Client: The target is a DUF3848 domain-containing protein from Agathobacter rectalis, possibly just one domain, and the site spans helices and a loop.

Target sequence: MDENVIEIKKQVRKVIELLEQRIILEPNRPILKTLYDRYMKAEEIISSNEDISKIMISGGCRAYLDAFSDYMNPLLGEMDKAEKMLSNLKK

Starting 65-residue minibinder: MLEELKRKLKEAETNIQRMQVAIKFGKENPQYKDEATKIFIEYLEDDDSEDDLRHIIGIVRKELQ

Predicted structure:
Amino acid sequence: MDENVIEIKKQVRKVIELLEQRIILEPNRPILKTLYDRYMKAEEIISSNEDISKIMISGGCRAYLDAFSDYMNPLLGEMDKAEKMLSNLKK
Amino acid sequence: MLEELKRKLKEAETNIQRMQVAIKFGKENPQYKDEATKIFIEYLEDDDSEDDLRHIIGIVRKELQ
Repeated sequence: MDENVIEIKKQVRKVIELLEQRIILEPNRPILKTLYDRYMKAEEIISSNEDISKIMISGGCRAYLDAFSDYMNPLLGEMDKAEKMLSNLKK
Repeated sequence: MLEELKRKLKEAETNIQRMQVAIKFGKENPQYKDEATKIFIEYLEDDDSEDDLRHIIGIVRKELQ
């Protein structure tokens, strides 16, 4: 497995764990479930060695910023890292 | 004091990280809120769409108002 793919898989898993924690705290926020579903699918795509162009996590940070005002939350930063890693892989 | 801000902005890898640096610095140093906002805008990189950059700038202005 390519080291870049290993790193993005780890980053995606990290985001999933933060989303799970956040959903427990705010179970009635649909945007969190949407982000969670997207990251779970991304992990599935990576783990199945599918075409990474199918990964649909781009725009998640913008959606977070539109919905929430806790701009220092680690979830935002980790999603940002994941989106940038994916962008670099698609070059 | 402002040199510390500039260093952290330069070390940041993404515009969201730069946003976080600016918000933290401006809240910790209220006397520099306006300067922090101006310097933050100068340090933005062309890694995001124009619309996303405008959105991030709006957040910093609101948070340091």

Consultant: The structures and binding changes here are computed, not measured. We compare each candidate with the parent, the best design so far.

Client: Is I16V/H55M/I59Y predicted to bind worse than the parent?

Consultant: Yes, far worse. The original side chains cover the target's Cys61, Leu76, Arg62, Leu65 and Tyr71. The candidate has no reliable pose, and blame cannot be divided.

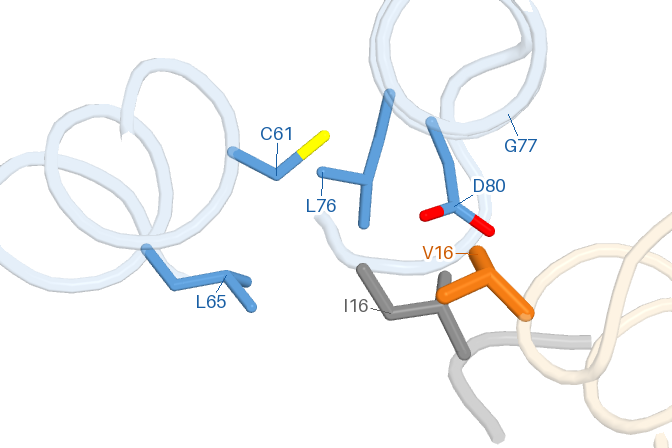
I16V beside target Cys61, Leu76 and Asp80, with the old side chain gray, the new orange and target residues blue. Throughout, dashed lines are the polar contacts of just the one model drawn; the text goes by what most predictions agree on, which may be fewer bonds.

Client: Is predicted binding lower or higher after T14V?

Consultant: Much lower. The binder's loop residue Thr14 hydrogen-bonds to target Asp80. Valine is similar in shape but lacks the hydroxyl, which may be why no convincing pose emerges here.

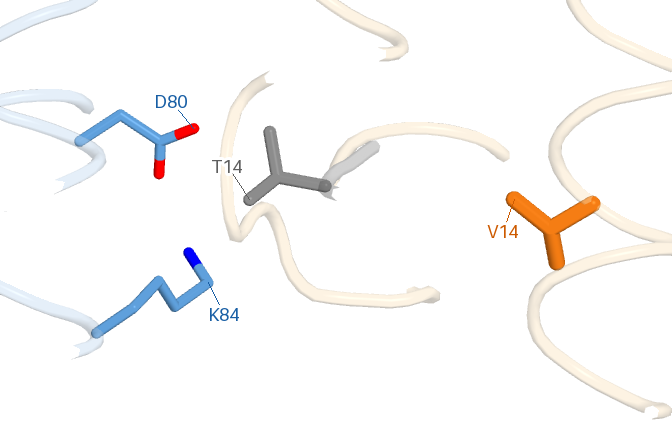
T14V overlaid on the parent's pose, near target Asp80 and Lys84.

Client: Would I16Q/Q20R be expected to bind weaker or stronger?

Consultant: Weaker, most likely. In binder helix 2, Gln16 keeps isoleucine's contacts but is polar, while Arg20 trades a hydrogen bond to target Tyr71's backbone for a salt bridge with Asp80. Binder Asp48 also loses its bridge to target Lys84.

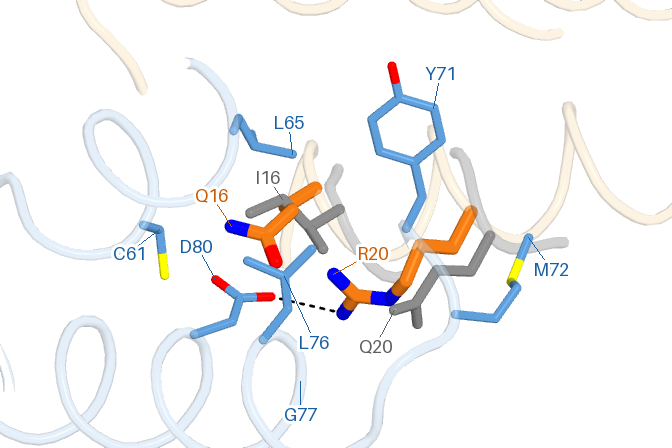
I16Q/Q20R among target Tyr71, Met72, Leu76 and Asp80.

Client: With Q20G/I23L/H55Y, would modelled binding suffer?

Consultant: Yes, badly, with no dependable pose. Glycine cannot make Gln20's side-chain hydrogen bond and may loosen the helix, but the binder's contacts from Ile23 and His55 are altered too.

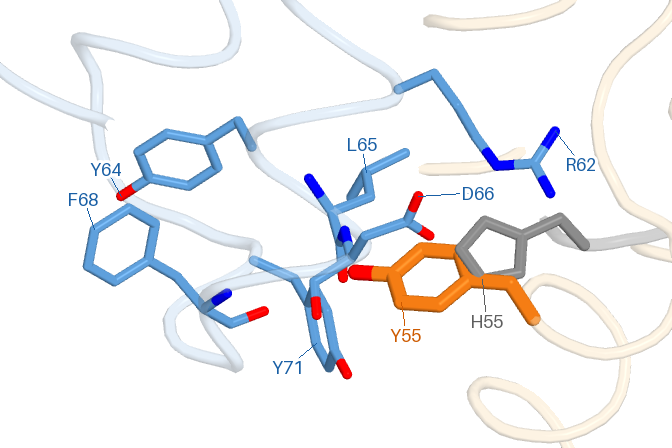
H55Y overlaid on the parent's pose, near target Arg62, Leu65 and Asp66.

Client: Where do predictions put E63M: stronger, weaker or no change?

Consultant: No change, so the parent stays. Methionine lies against target Tyr71 as glutamate does, suggesting that this helix 4 contact needs no charge.

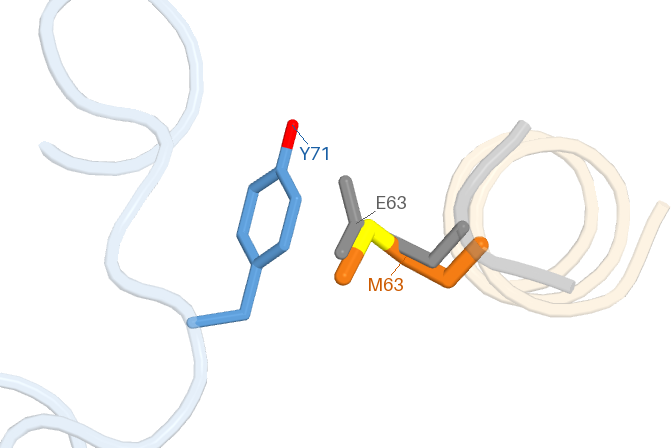
E63M beside target Tyr71.

Client: Is T14I a worse binder in the model?

Consultant: Yes, far worse, and it cannot be placed reliably. Like valine, isoleucine gives up the hydrogen bond to target Asp80, and it adds bulk.

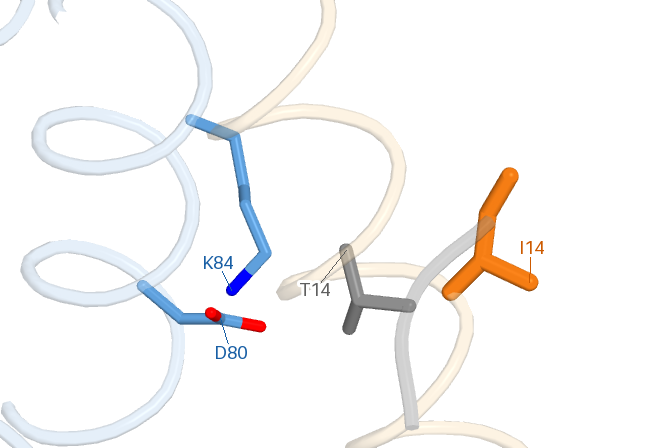
T14I overlaid on the parent's pose, near target Asp80 and Lys84.

Client: Does T14S lower or raise computed binding?

Consultant: It raises it, giving a new parent. Serine keeps the hydrogen bond to target Asp80 without threonine's packing, and binder Ile23 gains contact with target Met72. The smaller residue may let the binder settle differently.

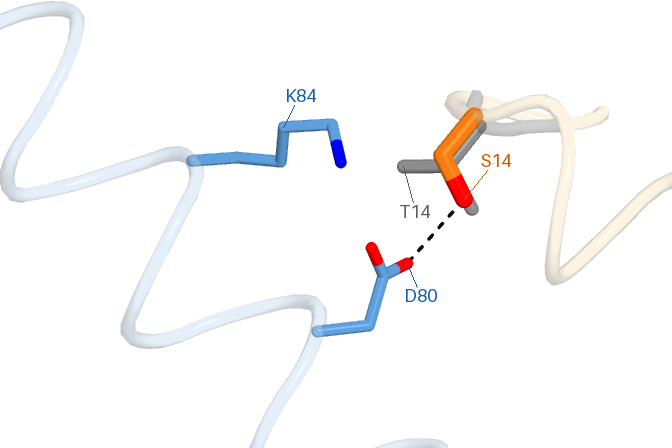
T14S near target Asp80 and Lys84.

Client: Would Q17E/I59T/K62A be predicted weaker or stronger?

Consultant: Much weaker. Binder positions 17 and 62 lose only glancing contacts, but Thr59 no longer reaches target Leu65, and binder Asp51 loses its salt bridge to target Arg62. Several losses may add up.

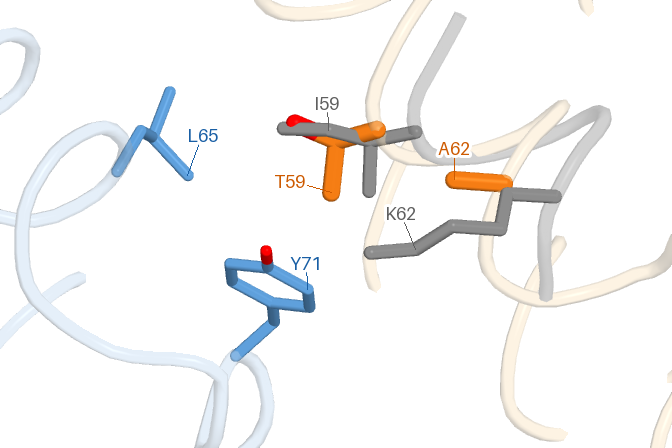
I59T/K62A near target Leu65 and Tyr71.

Client: Would predicted binding suffer with I23L/K24N/D52Y?

Consultant: No, it holds steady, and the parent stays. Binder Leu23 keeps target Tyr71 but drops Met72, and position 24 remains peripheral. Tyr52 replaces a salt bridge to target Arg62 with packing on Arg62 and Leu65, perhaps an even trade.

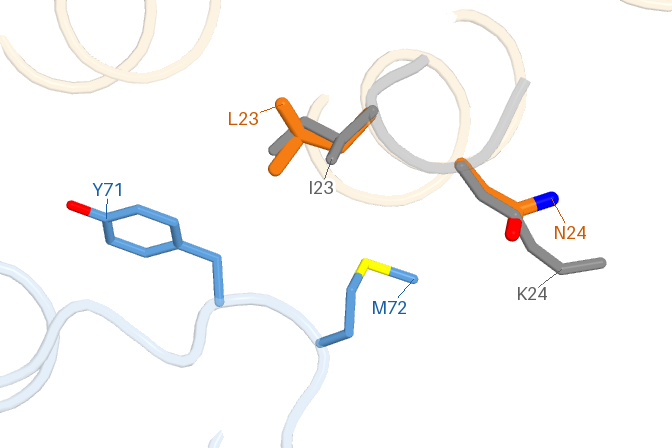
I23L/K24N near target Tyr71 and Met72.

Client: Which predicted bin takes D51E/E63A: stronger, weaker or unchanged?

Consultant: Weaker, by a lot. Yet binder Glu51 still pairs with target Arg62, and Ala63 still touches target Tyr71, so the contacts leave this unexplained.

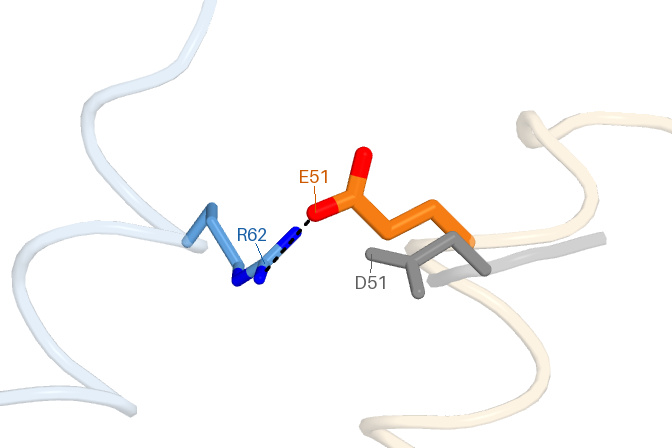
D51E beside target Arg62.

Client: Is D48K/I59N expected to bind worse?

Consultant: Yes, far worse, with no trustworthy pose. Binder Lys48 would bring positive charge near target Lys84, and Asn59 a polar amide to target Leu65 and Tyr71. Either could hurt.

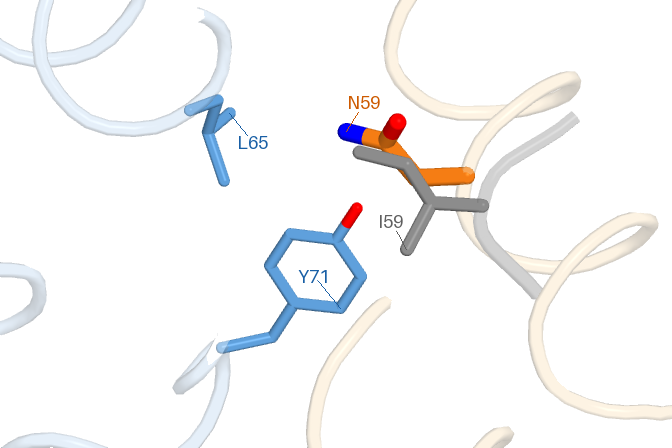
I59N near target Leu65 and Tyr71.

Client: Is modelled binding lower or higher after S14V/T37V?

Consultant: Much higher, and this becomes the parent. Val14 trades the hydrogen bond for packing on target Asp80 and Lys81, while binder Glu13 gains a salt bridge to Lys81. Val37, in helix 3, makes no lasting target contact, yet it alone separates this candidate from the earlier T14V. It may act through the binder's fold, letting Val14 fit.

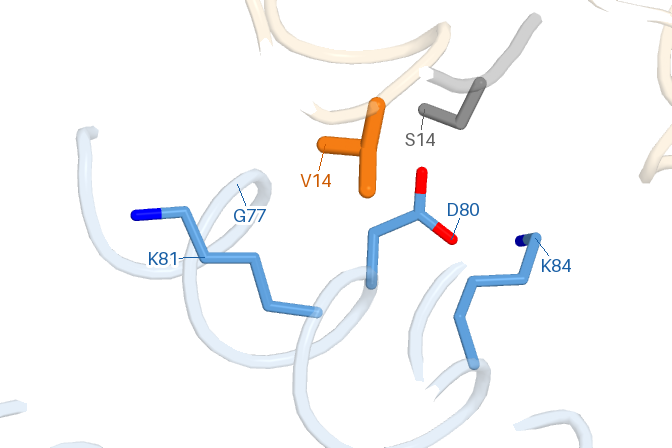
S14V near target Asp80 and Lys81.

Client: Would I59Y alone be predicted weaker or stronger?

Consultant: Much weaker. Tyrosine still meets target Leu65 and Tyr71, but binder His55 leaves Leu65, and binder Ile16 loses its backbone hydrogen bond to target Asp80. The ring may shift the whole binder.

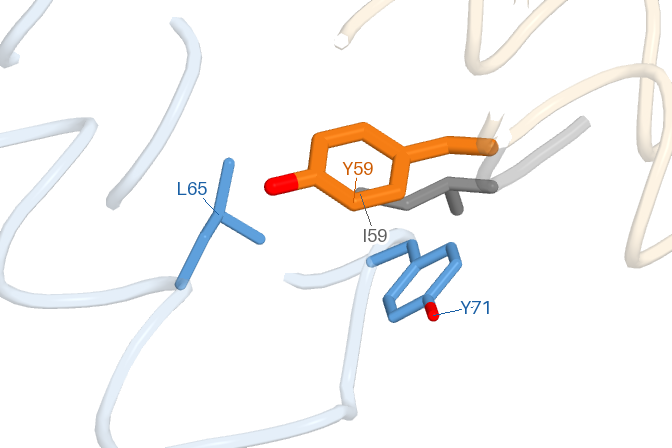
I59Y against target Leu65 and Tyr71.

Client: Would computed binding suffer with I23F/I59A/E63G?

Consultant: Yes, severely, and no clear pose remains. Alanine and glycine strip away side chains that rest on target Tyr71, while phenylalanine adds bulk by target Met72. Their effects cannot be separated.

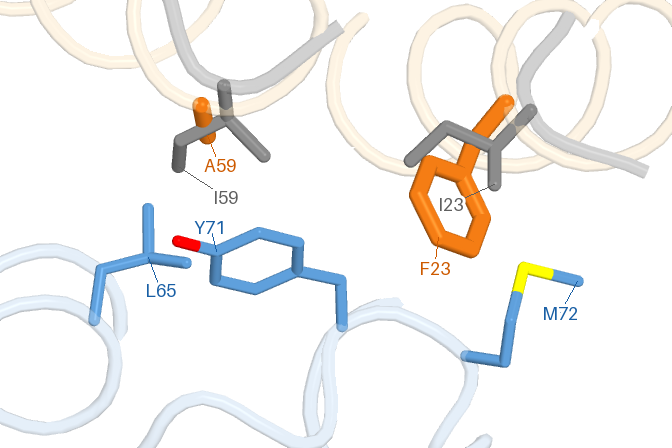
I23F/I59A near target Leu65, Tyr71 and Met72.

Client: How do predictions sort I16K/H55N/G58A: stronger, weaker or unchanged?

Consultant: Far weaker. Binder Lys16 pairs with target Asp80 but sits near the like-charged Lys84. Asn55 only grazes target Arg62 and Leu65, where histidine fits closely, and Ala58 makes no lasting contact. The new salt bridge apparently cannot compensate.

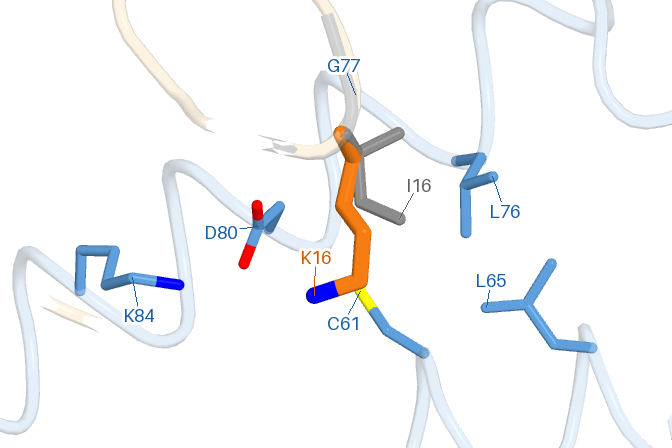
I16K near target Leu76, Asp80 and Lys84.

Client: Is I59F worse in the model?

Consultant: Yes, far worse. It keeps target Leu65 and Tyr71, but neighboring contacts rearrange, and binder Ile16 leaves target Gly77. Since tyrosine fares similarly, the ring's shape is a likelier problem than a hydroxyl.

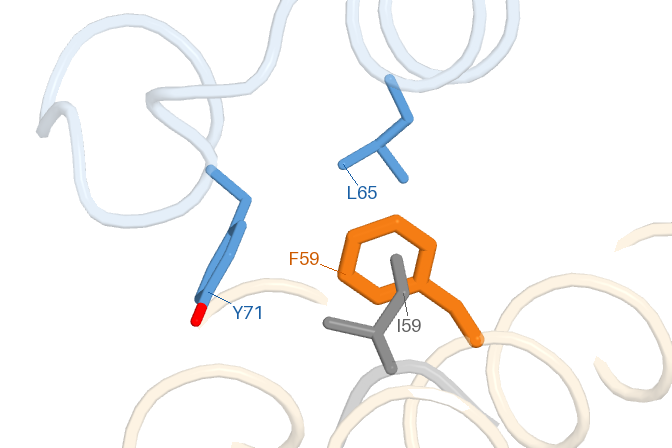
I59F against target Leu65 and Tyr71.

Client: Is predicted binding lower or higher after E13Q?

Consultant: Much lower, with no reliable placement. Glutamine keeps glutamate's size but cannot form the salt bridge to target Lys81, so charge probably matters at this loop position.

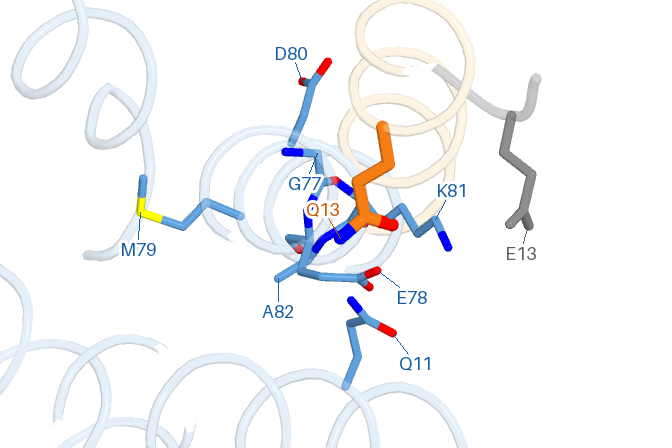
E13Q overlaid on the parent's pose, near target Asp80 and Lys81.

Client: Would Q20Y be expected to bind weaker or stronger?

Consultant: Much weaker, without a convincing pose. Binder Gln20 hydrogen-bonds to the backbone of target Tyr71 and Asn73 and rests on Met72. A rigid ring probably cannot reproduce that amide's geometry.

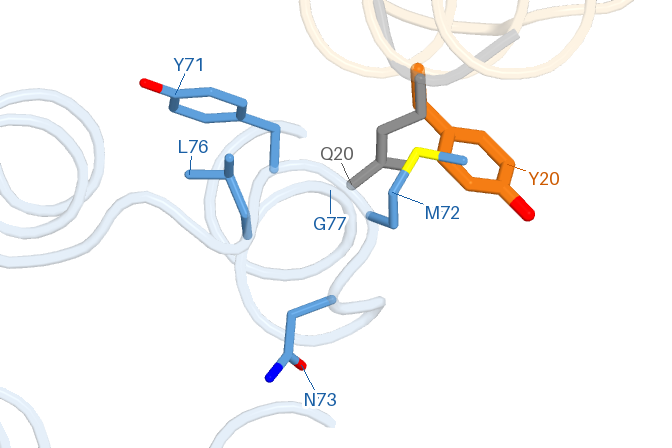
Q20Y overlaid on the parent's pose, near target Tyr71, Met72 and Asn73.

Client: Would modelled binding suffer with E11K/I16V/F40L?

Consultant: No, it improves, and these substitutions carry forward. Binder Val16 keeps target Leu76 and Asp80 and reaches Cys61, while binder Gln17 takes over the contact with target Gly77. Lys11 and Leu40 have no lasting target contacts but could act indirectly, so no single substitution earns the credit.

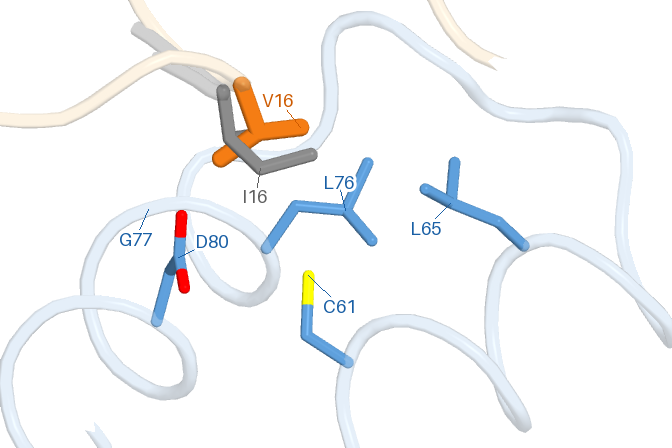
I16V among target Cys61, Leu76, Gly77 and Asp80.

Client: Which design is best overall?

Consultant: That candidate, carrying E11K/T14V/I16V/T37V/F40L relative to the start. It is predicted to bind far better than the starting design, with a confidently modelled interface.

Final sequence: MLEELKRKLKKAEVNVQRMQVAIKFGKENPQYKDEAVKILIEYLEDDDSEDDLRHIIGIVRKELQ

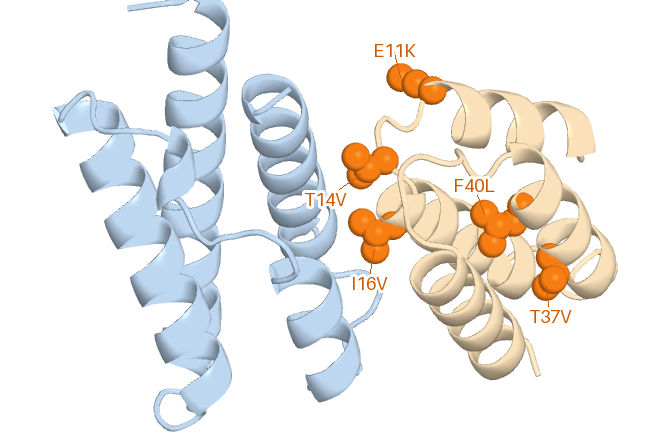
The final complex, with the target pale blue, the binder pale orange and side chains that differ from the start as orange spheres.

Client: What does this target want from a binder?

Consultant: The predictions favor a negative charge at binder position 13 for target Lys81, a compact aliphatic residue at 16 against target Cys61 and Leu76, and glutamine at 20 for the target loop's backbone. Position 14 depends on context: serine is favored with Thr37, while valine does well with Val37.

On helix 4, they favor isoleucine at 59 against target Tyr71. The best design also keeps His55 by target Arg62 and Leu65, and its Asp48 and Asp52 pair with target Lys84 and Arg62, though none of these is tested alone. Positions 23, 52 and 63 appear to allow some variation.

Avoid aromatic rings at 20 and 59 and neutralizing Glu13. Polar or charged residues at 16 and smaller ones at 59 also look unfavorable, although that evidence comes only from combined substitutions.